The starting design is a helical minibinder of 74 residues, set against a PadR family transcriptional regulator from Archaea. All structures and binding outcomes here are predictions from modeled complexes, and none is measured.

Target: MLCVSAICMCGHGHGPCHYPAVGLVQLLILRVLHERPSHGYQIMDELEKMTSMKYIPEAGAVYTILRRMEERGLVTSEWKKKQSGADRRVYTLTEAGVEALKEGLKAVKTRTELMDSLVQFYDAHFAEKEEGGDA

Starting binder: SLQAIFFKYVDEKFKVARSGSSNAVKELRKLRKKFKKVIKALRKGGVDEDEVDDLEEAIEDAFLFFLLFIEKNN

Modelled complex:
């Protein structure tokens, strides 16, 4: 079984993944579109800015994600015609898209709380061996 | 199978992380490019589109996750 979440570390002999149903890149796209309708280049540019220019999205993957989001009713797109050159497809978040964003963010919040509890367990049982003895 | 390809990707990532961070981002980018060629071949070969799309999304999600992890620990 493939782990479809970027939060899941699916290694050898892994168990079930407790990640949100929404993928990490899709979640970031939902955030971009929550601010304003955008076309593909604008979305990729905002993803770069959002990650402090560390992440340069792979365009094919982004457009696959956008197409599937539209198929699922999370976005709609409108074709903006040009007299010449490339046409621009503008994506707009639907009400279902807003709800998917909210549910995705809730799932991230829950995951973060779990990760924090694991860090607390490490600090309680192993941290006195290291230079970091935070409580 | 698509699962086997994904697990090889994860294994390669663990090897990169273990070997040090100085070239880790470059190795991740090389691996993503390799998988991009695999995706193209799978589509040309007529593999089920939904399965290939799932893999493509998973690769990009994993790339973003590990990129941020490496940057945090560097």
């Amino acid at each position: 079984m493939l782990c479809v979440s970027a939060i899941c570390m699916c290694g050898h002999g892994h168990g079930p993944c407790h990640y949100p149903a929404v993928g990490l890149v899709q979640l970031l796209i939902l955030r971009v579109l929550h601010e304003r309708p955008s076309h593909g280049y604008q979305i990729m540019d905002e993803l770069e800015k959002m990650t402090s220019m560390k992440y340069i999205p792979e365009a094919g993957a982004v457009y696959t994600i956008l197409r599937r989001m539209e198929e699922r009713g999370l976005v709609t797109s409108e074709w903006k015609k040009k007299q010449s050159g490339a046409d621009r497809r503008v994506y707009t978040l639907t009400e279902a898209g807003v709800e998917a964003l909210k549910e995705g963010l809730k799932a991230v919040k829950t995951r973060t709380e779990l990760m924090d509890s694991l860090v607390q367990f490490y600090d309680a049982h192993f941290a006195e061996k290291e230079e970091g003895g935070d409580a | 199978s698509l699962q086997a390809i994904f697990f090889k990707y994860v294994d390669e990532k663990f090897k990169v992380a273990r070997s040090g961070s100085s070239n880790a981002v470059k190795e991740l980018r090389k691996l993503r490019k390799k998988f991009k060629k695999v995706i193209k071949a799978l589509r040309k070969g007529g593999v089920d589109e939904d399965e290939v799309d799932d893999l493509e999304e998973a690769i990009e999600d994993a790339f973003l996750f590990f990129l941020l992890f490496i940057e945090k620990n560097n």

The binder's third helix makes most of the contacts. Its D53, D54 and E57 form salt bridges with target R67 or R68, while D61 hydrogen-bonds to the backbone of target L24 and V25. Farther along, E60, F63, L64 and L67 gather around target Y55. From the second helix, R32 and K36 reach the target loop holding I56 and E58. This design is the first lead, and every mutation below is in the binder.

## Candidate 1

Together, D53T, E56K and L64W are predicted to be severely damaging. The variant has no reliable docked position. It gives up D53's salt bridge to target R67, replaces the E56 that hydrogen-bonds to target T64, and puts a large ring where leucine fits against target L24, V25 and Y55. Any of these could be responsible.

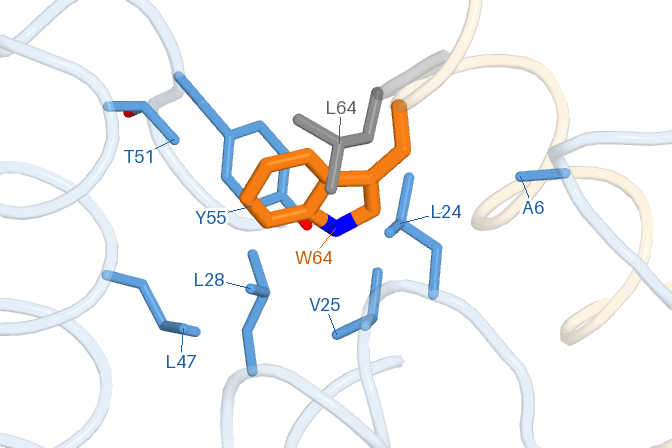
L64W overlaid on the earlier pose near target L24, V25 and Y55, with the old side chain gray, the new one orange and target residues blue. In every panel, a dashed line is a polar contact in that particular model; the description keeps to bonds found in a majority of the models.

## Candidate 2

D53Q, D61N and F65V score below the current lead. The binder shifts, and N61 keeps the backbone hydrogen bonds while adding one to target Q26. However, neutral Q53 loses the salt bridge to target R67, and the small V65 only grazes the target. Those losses may outweigh the gain.

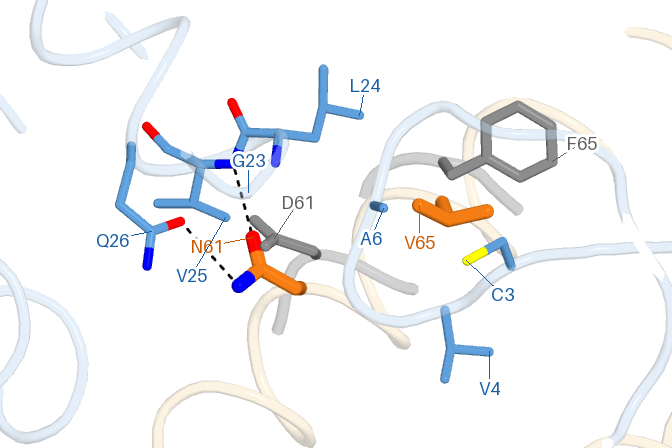
D61N and F65V near target V4, L24, V25 and Q26.

## Candidate 3

The pair R18A and E49R is predicted to be beneficial and becomes the current lead. Position 18 has no lasting target contact, and R49 trades a salt bridge with target R67 for contact between like charges, so the mutated sites do not explain the gain. Elsewhere, binder E71 gains a salt bridge to target K54, and D61 settles against target L24.

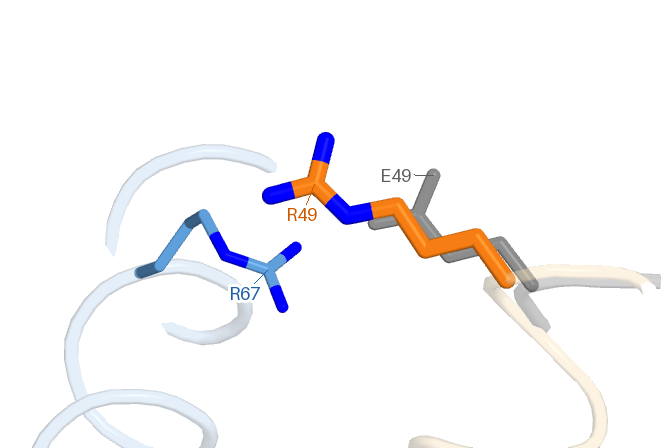
E49R beside target R67.

## Candidate 4

R32N, D54E and A62M score far below the current lead. The shorter N32 loses arginine's hydrogen bond to the backbone of target I56. E54 reaches target H18 and Y19 but no longer forms a salt bridge with R68, and M62 makes no steady contact. The binder moves and loses the E71 salt bridge too, suggesting that the new contacts are poor replacements.

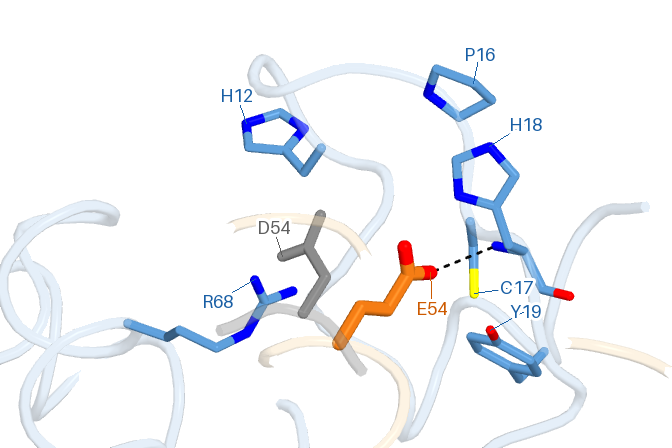
D54E among target H18, Y19 and R68.

## Candidate 5

Combining D61N with F69M is predicted to be strongly deleterious. No dependable binding arrangement emerges. Asparagine can make backbone hydrogen bonds much like aspartate's, as candidate 2 shows, and F69 has no regular target contact to lose. The contacts leave this result unexplained.

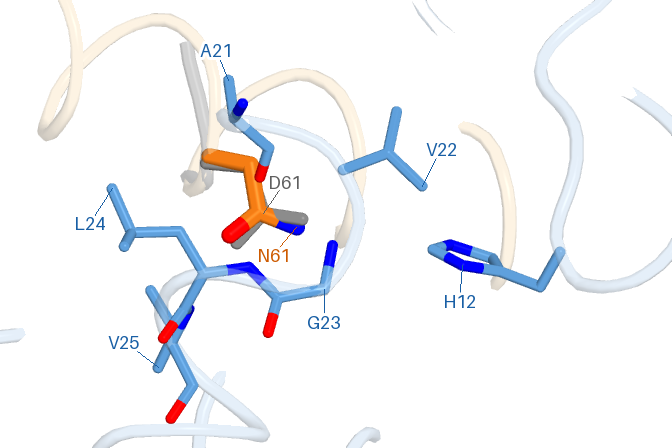
D61N overlaid on the earlier pose beside target G23, L24 and V25.

## Candidate 6

With R43K, D54V and D61P, the design scores far below the current lead. Its placement is uncertain. R43 only brushes target T64, but valine cannot replace D54's salt bridge to target R68. Proline's side chain cannot hydrogen-bond to the backbone of target G23, L24 and V25 as D61 does, and it may also distort the helix.

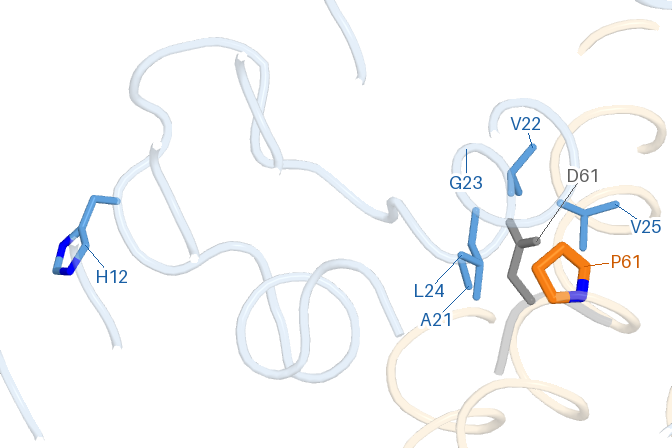
D61P near target G23, L24 and V25.

## Candidate 7

E56W and D61I are predicted to be highly damaging. The model cannot place this binder with confidence. Both mutations put bulky hydrophobic groups where acids make hydrogen bonds, E56 to target T64 and D61 to the target backbone. Covering those polar groups without satisfying them could be costly.

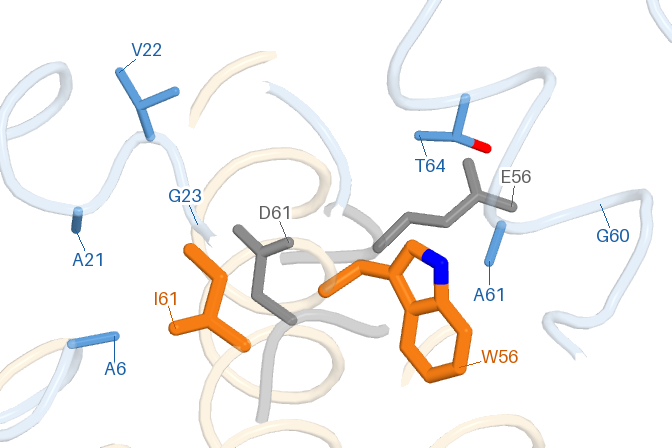
D61I and E56W near target G23, A61 and T64.

## Candidate 8

D61L with F65V also scores far below the current lead. Again the docking is unresolved. F65 makes only glancing contact with target P20 and L24, so the likelier problem is leucine, which is close to aspartate in shape but cannot make its side-chain hydrogen bonds.

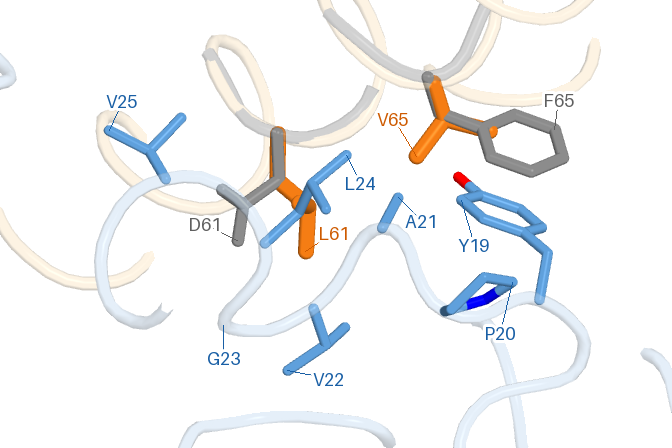
D61L and F65V overlaid on the earlier pose near target P20, G23, L24 and V25.

## Candidate 9

The combination of E56S, E57Q and A58R is predicted to be deleterious. The short S56 loses the hydrogen bond to target T64 and hardly reaches target A61. Q57 turns a salt bridge with target R68 into a neutral hydrogen bond, while R58 finds no partner. The binder shifts, plausibly because its polar anchors are weakened.

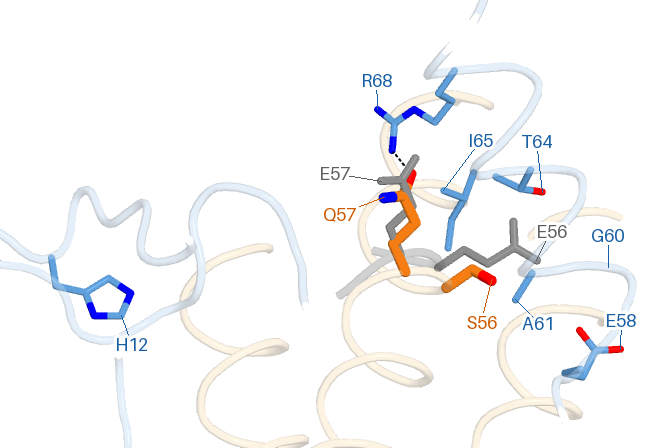
E57Q and E56S near target A61, T64, I65 and R68.

## Candidate 10

V25I, K36N and D61N are predicted to be tolerated, with no clear gain, so the current lead stays. Binder position 25 remains out of contact, and N36 gives up the salt bridge to target E58. N61 preserves the hydrogen bonds to the backbone of target L24 and V25, which suggests that this site can do without a negative charge.

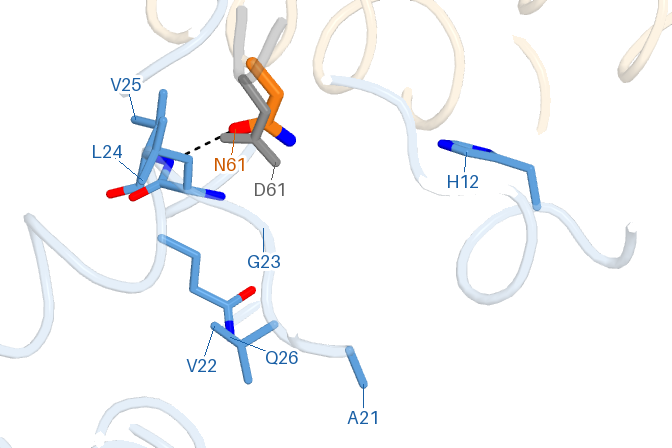
D61N beside target G23, L24, V25 and Q26.

## Candidate 11

R32K, E56W and E60K score far below the current lead. The variant finds no convincing placement. All three original residues hydrogen-bond to the target: R32 to the I56 backbone, E56 to T64, and E60 to Y55 and the E58 backbone. Lysine at 60 replaces a hydrogen-bond acceptor with a donor, a likely mismatch.

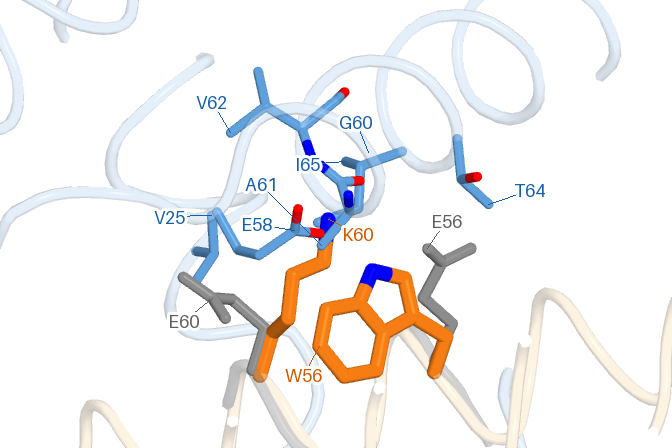
E60K and E56W overlaid on the earlier pose near target E58, A61 and T64.

## Candidate 12

Making R32H, E56I and F65W is predicted to be very damaging. W65 rests against target L24, and I56 against target A61 and T64, but the hydrogen bonds from positions 32 and 56 disappear. As the binder shifts, its E60 also loses contact with target E58. Added hydrophobic contact apparently cannot make up for the disrupted polar network.

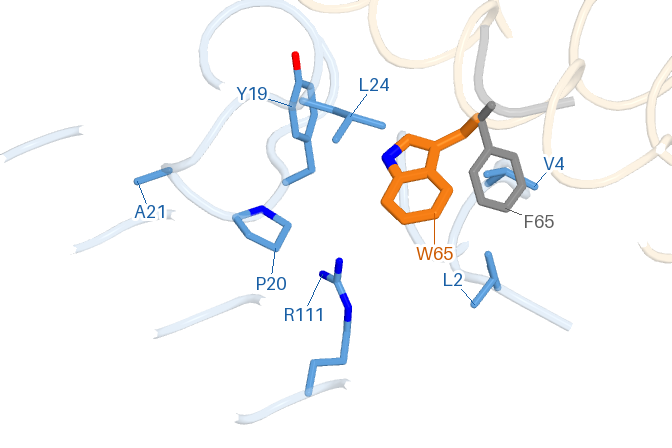
F65W near target V4, P20 and L24.

## Candidate 13

F14Q, D61N and F63H are predicted to be advantageous, and all three pass into the current lead. Q14 stays out of contact, N61 holds the backbone of target L24 and V25, and H63 keeps a ring against target Y55. In the shifted pose, binder R29 gains a hydrogen bond to the backbone of target K54, while R49 leaves target R67. That repositioning may help, though no single mutation can take the credit.

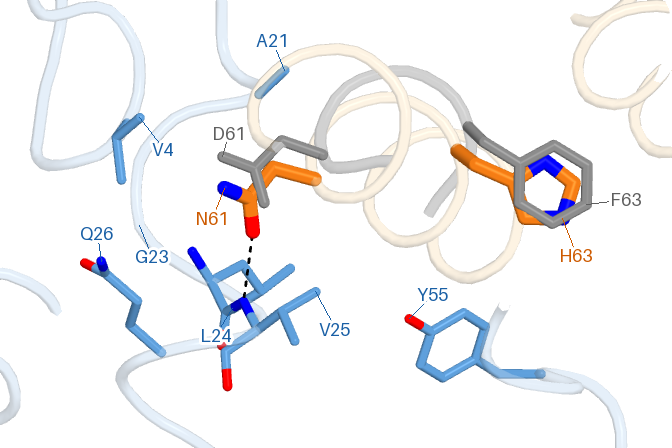
D61N and F63H near target L24, V25 and Y55.

## Candidate 14

A58Q, F69M and N74Q score above the current lead and are carried forward. The pose adjusts, and Q58 hydrogen-bonds to the backbone of target L2, which alanine's side chain cannot do. With M69 and Q74 making no steady contact, this bond is a plausible but unproven cause. D61N and F69M, so costly in candidate 5, now coexist, showing how much the surrounding sequence can matter.

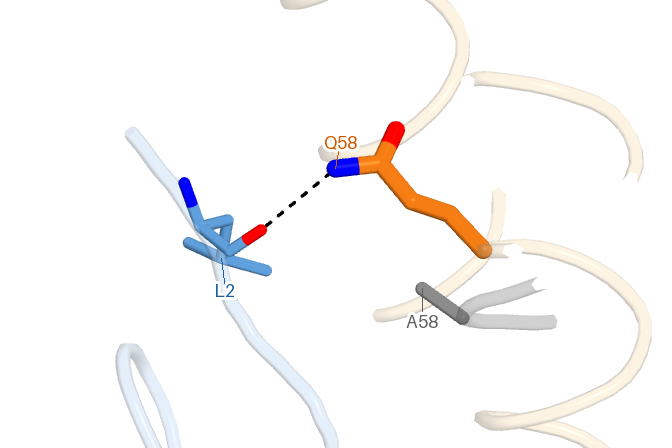
A58Q beside target L2.

## Candidate 15

Taken together, K34R, K36N and E51A are predicted to be neutral, and the current lead is unchanged. Positions 34 and 51 have no steady target contact. N36 again loses the salt bridge to target E58, while binder L64 picks up target L28. As in candidate 10, that salt bridge looks dispensable.

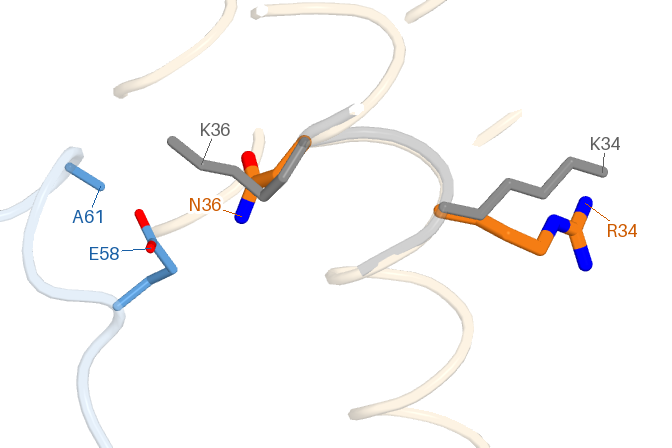
K36N and K34R, with target E58 and A61.

## Candidate 16

Q58D and F66Y score far below the current lead. Aspartate, shorter than glutamine and lacking its amide, loses the hydrogen bond to target L2. The binder shifts, and its R32 slips off target E58. This fits a useful role for Q58, although Y66, which has no steady target contact, could be affecting the binder's own fold.

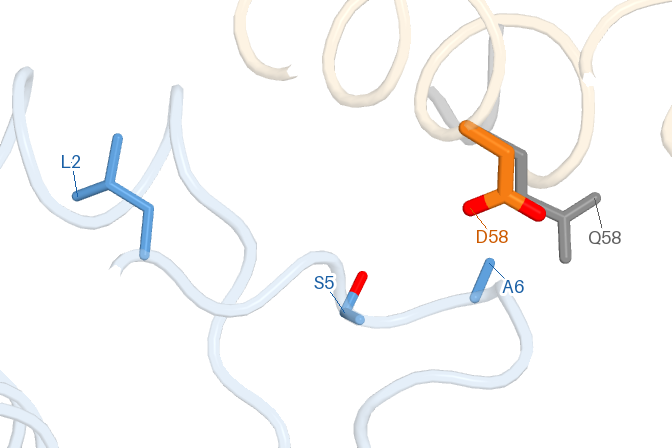
Q58D near target L2, S5 and A6.

## What this target favors

The best design overall is candidate 14, carrying F14Q, R18A, E49R, A58Q, D61N, F63H, F69M and N74Q. It has a confidently modeled interface and is predicted to bind far better than the start.

Final binder: SLQAIFFKYVDEKQKVAASGSSNAVKELRKLRKKFKKVIKALRKGGVDRDEVDDLEEQIENAHLFFLLMIEKNQ

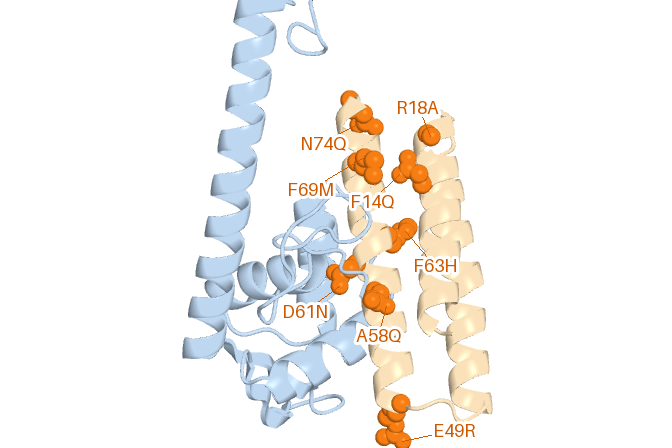
The final complex, with the target pale blue, the binder pale orange and side chains that differ from the start as orange spheres.

The predictions favor a third helix with acids at 53, 54 and 57, facing target R67 and R68. They also favor glutamates at 56 and 60, which hydrogen-bond to target T64 and Y55. Around that tyrosine, the preferred designs keep leucines at 64 and 67 and a histidine or phenylalanine ring at 63.

The target's exposed backbone offers the other anchors. Binder position 61 suits aspartate or asparagine, bonding to target L24 and V25. Glutamine at 58 reaches target L2, and arginines at 29 and 32 reach target K54 and I56. The salt bridge from binder K36 appears optional.

Because mutations always come in groups, these preferences remain inferences. The predictions argue against hydrophobic residues or proline at 61, against replacing R32 or E56, and against removing the charges that face the target's arginines from positions 53, 54 and 57.